Changing a nanobody against a Bacillaceae cupin

The target is a cupin from Bacillaceae, possibly a single domain of the protein: MKLLSFQVESGRLITDFGSDFVHQLVTRFEGEAAVSLVHLPPGGTIGMHEARVPQLMIVCCGSAEVCGSNSRFSSVKAGDAAFWTTGERHETISDEGMTALILESPVLKEQDFKL

The starting binder is a nanobody of 123 residues: QVQLQESGGGLVQPGGSLRLSCAASGDTSGIHQVGWYRQAPGHQRELVAVKVGERYTAYTESVKGRFTISRDNARKMVYLQMNSLKPEDTAVYYCNAAPTFSFLLSPPKDDYWGQGTQVTVSS

The predicted pose of the binder on its target:
Amino acid sequence: MKLLSFQVESGRLITDFGSDFVHQLVTRFEGEAAVSLVHLPPGGTIGMHEARVPQLMIVCCGSAEVCGSNSRFSSVKAGDAAFWTTGERHETISDEGMTALILESPVLKEQDFKL
Amino acid sequence: QVQLQESGGGLVQPGGSLRLSCAASGDTSGIHQVGWYRQAPGHQRELVAVKVGERYTAYTESVKGRFTISRDNARKMVYLQMNSLKPEDTAVYYCNAAPTFSFLLSPPKDDYWGQGTQVTVSS
């Protein structure tokens, strides 16, 4: 498991067109993907299982505890992400509840997420 | 509606090779992912190799460089070439097929499984 941050501090302020937003590139690639939202209620879980393909979970709101192959949980909050590789067993638990975007693609690589 | 049948298991010495075959029958037009899993006694079933579409393959770390998954769509066959076999490769090997790689779109209970073939690596 790799922990990633897409917090505002790692983004770039964009002022073109009279704008005032911070841009954070997540990734770009060519290939197929499944993109889903997952809504965990308070006390909800994504139970332990193997990743079939690389996957990135980006926390949109709320918080969770996540683990990978070492079975040690790490905290993630809105703007944080976790990346799991093919065959990696992983689990997510959320005490307060969480909404996350999950990107699954056979072509994702860890090095694709920071520019 | 998809049936999978493995073959090619057996007893082999350490360092030897085997080729597993998986014959698919029924309507395979919706199958986008194929794979091989294995289960040793007292262990959970684990992913060994996966093939998504025509181009993507991945392997569990313990078999990288030794095992190769391949697929013949015309013959409806999936293969696992196993080289440099070790005693820890001893397991029942299962052929797997799925509509998609995403368990969110097609949950694991909707996968197709073969009945398994025994691979035993010993002197």

The site combines target strands carrying Ala34, Val38, His49, Ile102 and Glu104 with loops carrying Glu32, Ala33, Arg52, Val53, Thr86 and Pro106. The nanobody meets it with all three CDR loops and some framework. Numbering runs sequentially along each chain, without an antibody scheme.

All structures and binding effects here are computed, not measured. Each design changes the best binder so far, called the reference.

The first design combines p.Tyr56Met, p.Ala58Gln and p.Leu104Trp. Tyr56 rests on target Pro106, Ala58 on target Thr86, and Leu104 on target Val38 and Ile102. With these changes, the binder's hold is predicted to loosen greatly. No reliable pose emerges. Tryptophan may be too bulky for the leucine's place, though its effect is not isolated.

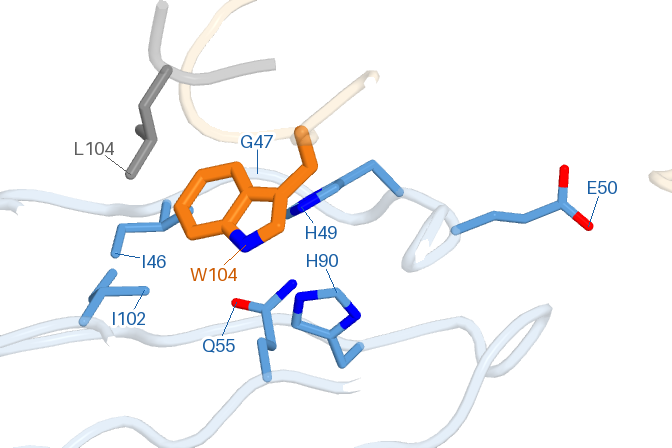
Binder p.Leu104Trp laid onto the earlier pose, with the old side chain gray, the new one orange, and target residues including His49 and Ile102 blue. The close-ups each come from a single predicted structure, whose polar contacts are dashed; the description keeps to bonds found in a majority of the models.

Next come p.Ala58Ile, p.Phe101Leu and p.Ser106Gln. Binder Ala58 touches target Thr86, Phe101 lies across target Glu32, Ala33, Ala34, Val53 and Glu104, and Ser106 has no steady partner. This variant is expected to bind far worse. It cannot be placed with confidence, perhaps partly because the broad ring contact is gone.

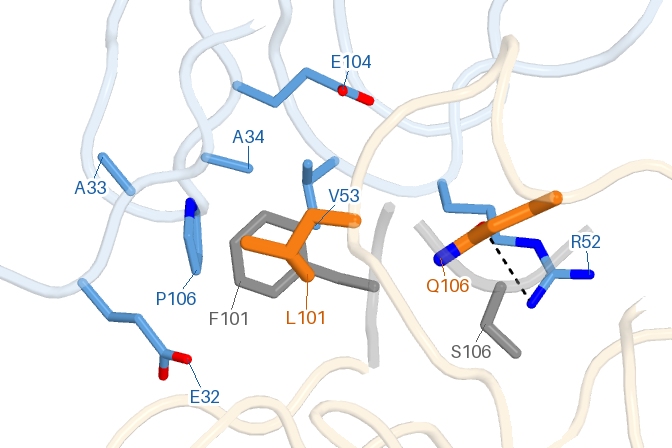
Binder p.Phe101Leu and p.Ser106Gln, with target Glu32, Ala34, Val53 and Glu104.

In CDR3, p.Ala98Asn and p.Phe103Asp replace an alanine that grazes target Arg52 and a ring resting on target His49. For predicted binding, the pair is very harmful. The pose is uncertain, but a carboxylate might be unwelcome near target Glu50 and Glu104.

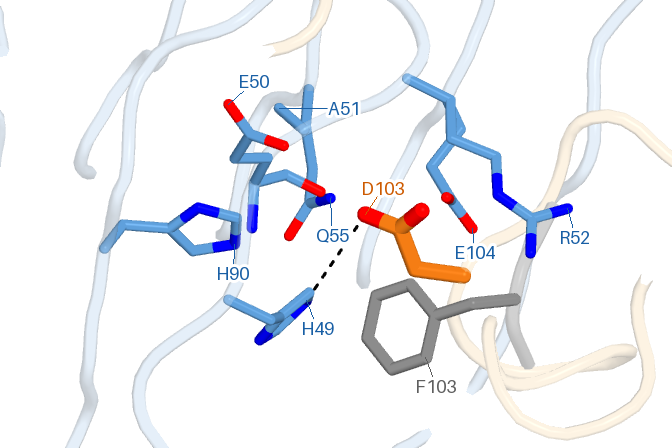
Binder p.Phe103Asp, with target His49, Glu50, Arg52 and Glu104.

The changes p.Tyr56His, p.Phe103Val and p.Asp111Asn alter, respectively, the contacts with target Pro106 and His49 and a salt bridge to target Arg52. In the model, they make the binder less sticky. His56 reaches target Pro106 and Val107, Val103 keeps target His49, and backbone hydrogen bonds link binder Val103 and Ser106 to target Glu104 and Arg52. Asn111 only brushes that arginine, so the lost charge pair may outweigh these gains.

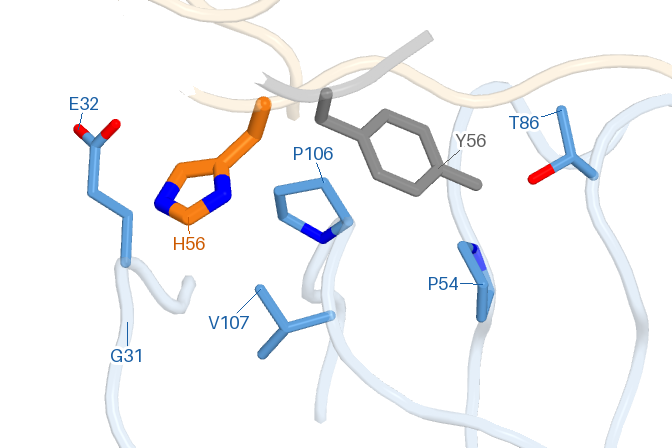
Binder p.Tyr56His, with target Pro106 and Val107.

Another design pairs p.Phe101Met with p.Ser102Asp, replacing the ring over target Ala34 and Val53 and a hydrogen bond to target Glu104. Applied to the reference, these strongly disfavor modelled binding. There is no dependable pose to inspect, although repulsion between the new aspartate and that glutamate is plausible.

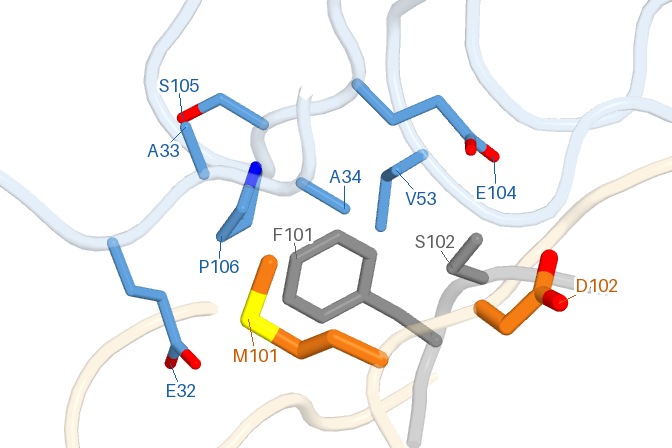
Binder p.Phe101Met and p.Ser102Asp laid onto the earlier pose, with target Ala34, Val53 and Glu104.

With p.Tyr56Phe and p.Ala98Val, the ring on target Pro106 loses its hydroxyl and the alanine beside target Arg52 grows. The predicted hold loosens sharply. No pose is secure, so contacts cannot explain it. Both designs that enlarge binder Ala98 fare badly, which may mean room there is limited.

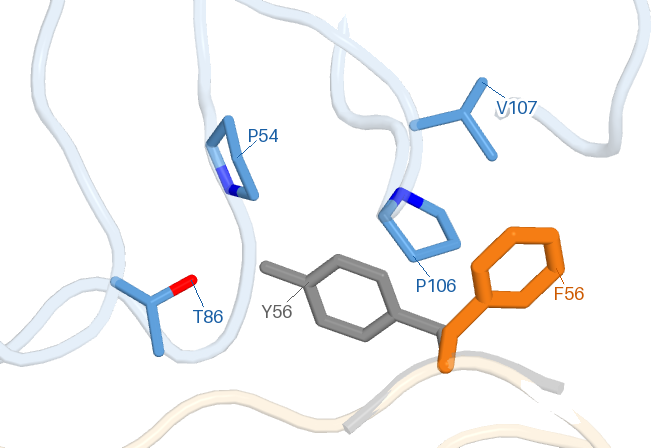
Binder p.Tyr56Phe laid onto the earlier pose, with target Pro54, Thr86, Pro106 and Val107.

The changes p.Gln33Val and p.Thr100Ser both concern target Arg52, which binder Gln33 lies against and Thr100 engages through a backbone hydrogen bond. The variant is predicted to bind better and becomes the reference. Ser100 keeps the bond, while Val33 hardly reaches the arginine. The contacts do not account for the gain.

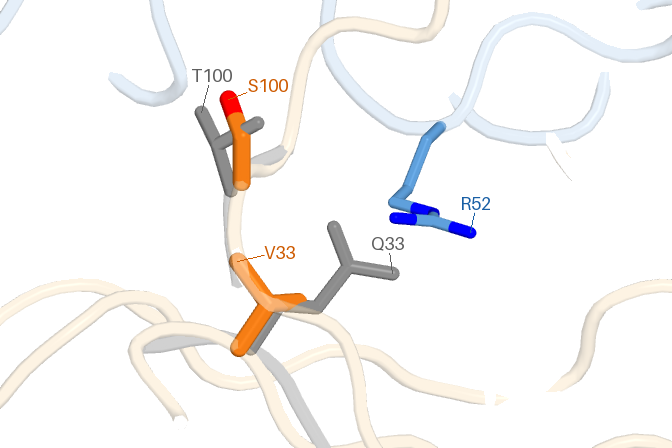
Binder p.Thr100Ser and p.Gln33Val, with target Arg52.

On that background come p.Val52Leu, p.Tyr56Ile and p.Leu105Glu. Binder Val52 and Tyr56 share target Pro106, the tyrosine now also meets target Val107, and Leu105 skims target Ala34. The combination does great harm to computed binding. No convincing pose remains; reshaped packing around the proline or the added charge could be responsible.

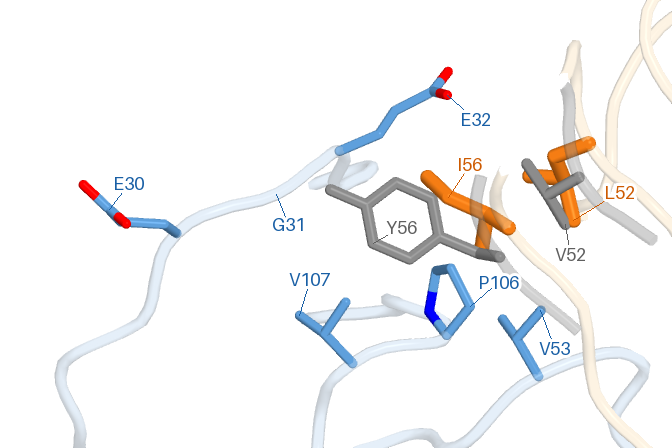
Binder p.Tyr56Ile and p.Val52Leu, with target Glu32, Pro106 and Val107.

In CDR2, p.Tyr56Asn and p.Ala58Ser replace the ring on target Pro106 and Val107 and the methyl on target Thr86. They make the modelled binder stickier, and both are carried forward. Asn56 keeps only the proline, while Ser58 adds a hydrogen bond to the threonine. That bond may supply the gain, though neither change is tested alone.

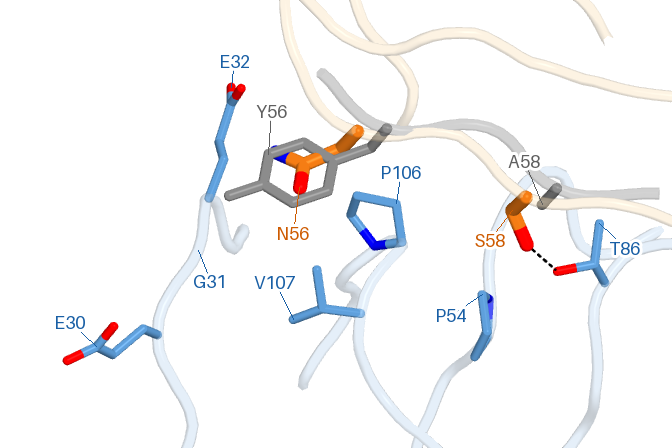
Binder p.Tyr56Asn and p.Ala58Ser, with target Thr86, Pro106 and Val107.

Next are p.Phe103His and p.Asp111Gln. In this reference Phe103 only grazes target His49, and Asp111 still pairs with target Arg52. The changes heavily disfavor predicted binding. His103 lies against both target residues and hydrogen-bonds to the backbone of target Glu50, but Gln111 scarcely meets the arginine. Again, new contacts seem unable to repay the lost salt bridge.

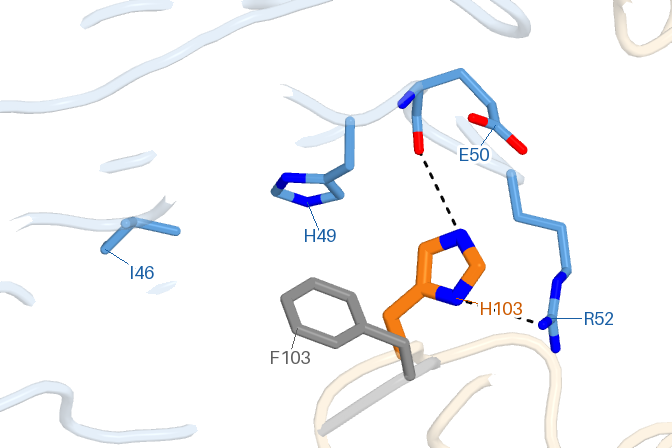
Binder p.Phe103His, with target His49, Glu50 and Arg52.

The pair p.Val50Ile and p.Ser58Asp changes a valine lightly touching target Arg52 and Val53, and the serine bonded to target Thr86. With both present, the hold is expected to stay about the same, and the reference stands. Ile50 settles against the arginine and Asp58 preserves the hydrogen bond, suggesting that either short polar residue can serve the threonine.

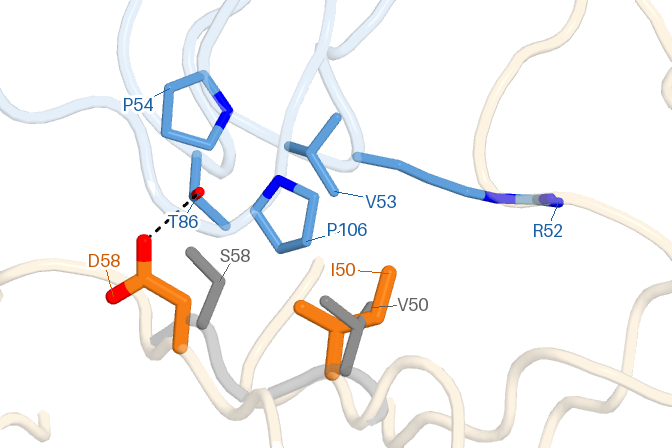
Binder p.Ser58Asp and p.Val50Ile, with target Arg52, Val53 and Thr86.

Two tryptophans enter with p.Asn56Trp and p.Phe101Trp, at the contacts with target Pro106 and the target patch around Ala34. This variant is predicted to bind worse. Yet Trp56 adds target Gly31 and Val107, Trp101 adds target Arg52 and a hydrogen bond to target Glu32, and binder Tyr37 bonds to the arginine. The contacts leave the loss unexplained, though the extra bulk may strain the fit.

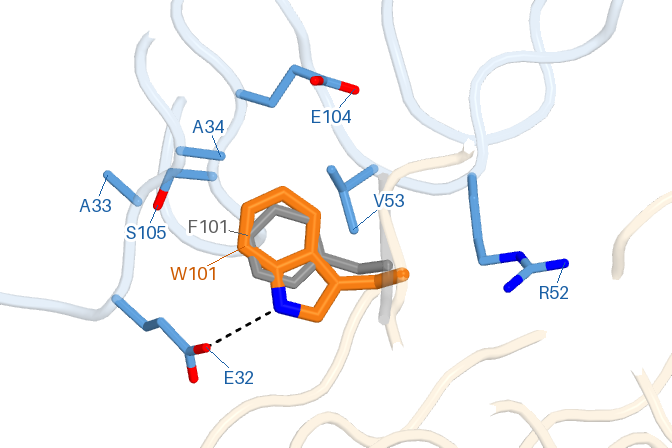
Binder p.Phe101Trp, with target Glu32, Ala34, Arg52, Val53 and Glu104.

The changes p.Thr57Arg and p.Ser102Arg replace a threonine at the edge of target Pro106 and the serine bonded to target Glu104. For modelled binding, they are very damaging. Arg57 remains peripheral, and Arg102 merely brushes target Ser36 without pairing with the glutamate, although binder Leu105 picks up target His49. Since designs with either charge at binder position 102 do poorly, serine's small, neutral hydroxyl may be what fits.

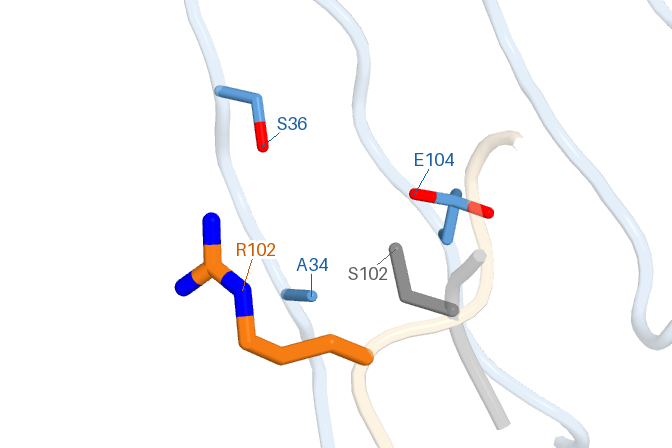
Binder p.Ser102Arg, with target Ala34, Ser36 and Glu104.

Then p.Val33Tyr and p.Phe101Leu change the valine near target Arg52 and the ring spanning the target's Ala34 patch. The binder is computed to be less sticky. Tyr33 leans on the arginine and binder Ser58 gains target Pro106, but Leu101 retains only target Val53 and Glu104. Leucine probably covers too little, leaving target Glu32 through Ala34 without that packing.

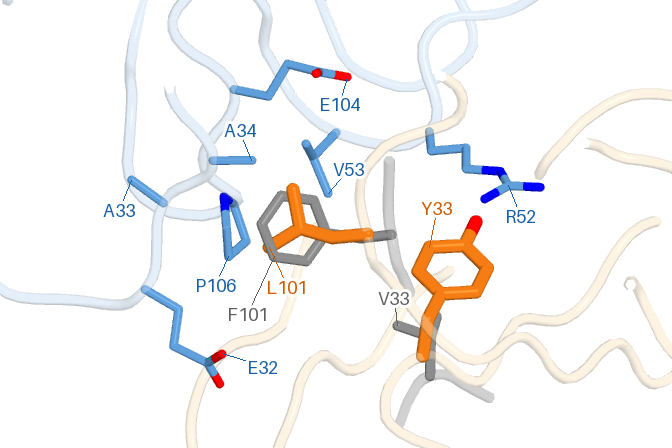
Binder p.Phe101Leu and p.Val33Tyr, with target Ala34, Arg52, Val53 and Glu104.

Another design combines p.Asn56Tyr, p.Tyr59Pro and p.Leu105Ile. Asn56 sits on target Pro106, while Tyr59 and Leu105 just reach target Thr86 and Ala34, respectively. Together the changes favor predicted binding, and all three enter the reference. The restored Tyr56 covers target Gly31, Glu32, Pro106 and Val107, and binder Thr60 gains target Thr86. Pro59 and Ile105 remain marginal contacts, but may help indirectly, since the tyrosine now reaches further than it originally did.

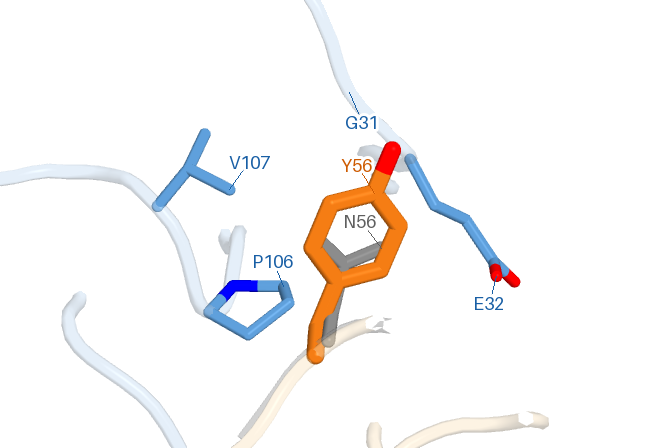
Binder p.Asn56Tyr, with target Gly31, Glu32, Pro106 and Val107.

The changes p.Tyr56Ser and p.Phe101Gln replace that tyrosine and the ring over target Ala34 and Val53. With them, the predicted hold is far looser. Ser56 keeps only target Pro106, and Gln101 finds no lasting partner. Binder Val33 and Ser100 lose target Arg52, and Ser102 loses target Glu104, despite new contacts from binder Ser58 to the proline and Ser106 to the arginine. The rings probably help seat their neighbours.

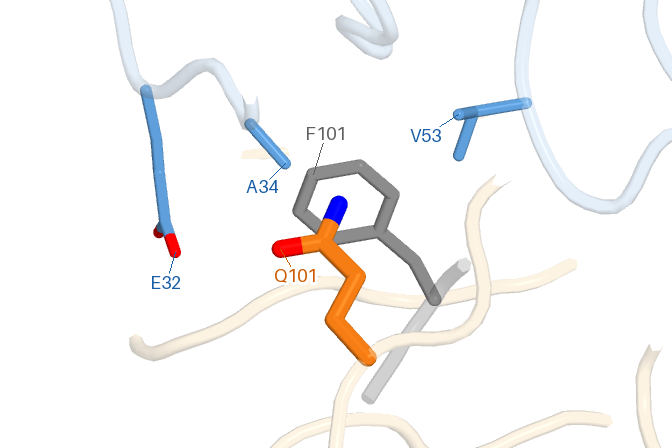
Binder p.Phe101Gln, with the old binder laid onto the new pose beside target Glu32, Ala34 and Val53.

With p.Pro59Gln and p.Phe101Glu, the changes fall on a light contact with target Thr86 and the same CDR3 ring. Applied to the reference, they strongly disfavor computed binding. Gln59 stays marginal and Glu101 makes no stable contact. Binder Val33 and Ser100 again release target Arg52, and Thr60 leaves the threonine. A carboxylate likely suits neither the nonpolar patch nor the flanking target Glu32 and Glu104.

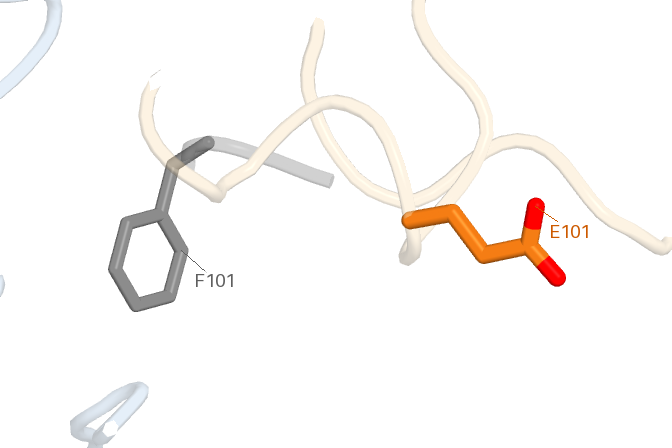
Binder p.Phe101Glu, with the old binder laid onto the new pose and no target residue drawn.

The best design overall carries p.Gln33Val, p.Ala58Ser, p.Tyr59Pro, p.Thr100Ser and p.Leu105Ile, and is predicted to bind far better than the start, in a confidently modelled pose. Its sequence is: QVQLQESGGGLVQPGGSLRLSCAASGDTSGIHVVGWYRQAPGHQRELVAVKVGERYTSPTESVKGRFTISRDNARKMVYLQMNSLKPEDTAVYYCNAAPSFSFLISPPKDDYWGQGTQVTVSS

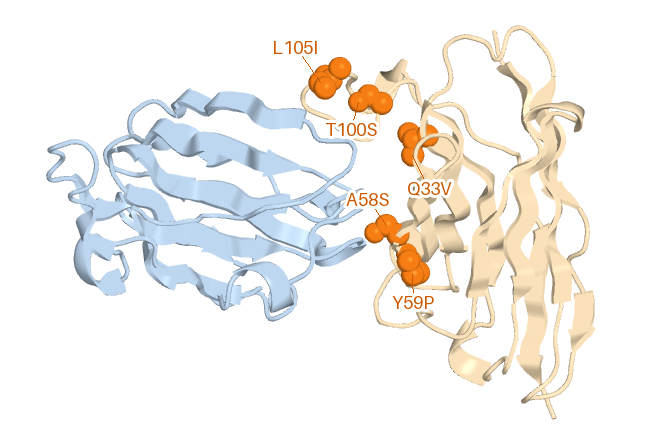
The whole final complex, with the target pale blue, the binder pale orange, and side chains that differ from the start as orange spheres.

The predictions favor a binder that lays Phe101 across target Glu32 through Ala34, Val53 and Glu104. Every design replacing it fares worse, though always alongside other changes. Nearby they favor a small hydroxyl at binder position 102 for target Glu104, phenylalanine at 103, leucine at 104 for target Val38 and Ile102, and an acid at 111 for target Arg52, which also takes a backbone hydrogen bond from binder Ser100.

In CDR2 they favor valine at 52 on target Pro106 and a short hydrogen-bonding residue at 58 for target Thr86. Position 56 depends on context, with tyrosine packing broadly alongside binder Pro59 and Ile105. Binder His32, Gln44 and Leu47 hold target Glu32, Arg89 and Glu50, but are never varied. The predictions argue against charge at binder positions 101 and 102, neutralizing Asp111 and, more tentatively, added bulk at 98 or 104. Extra contacts alone do not reliably improve modelled binding.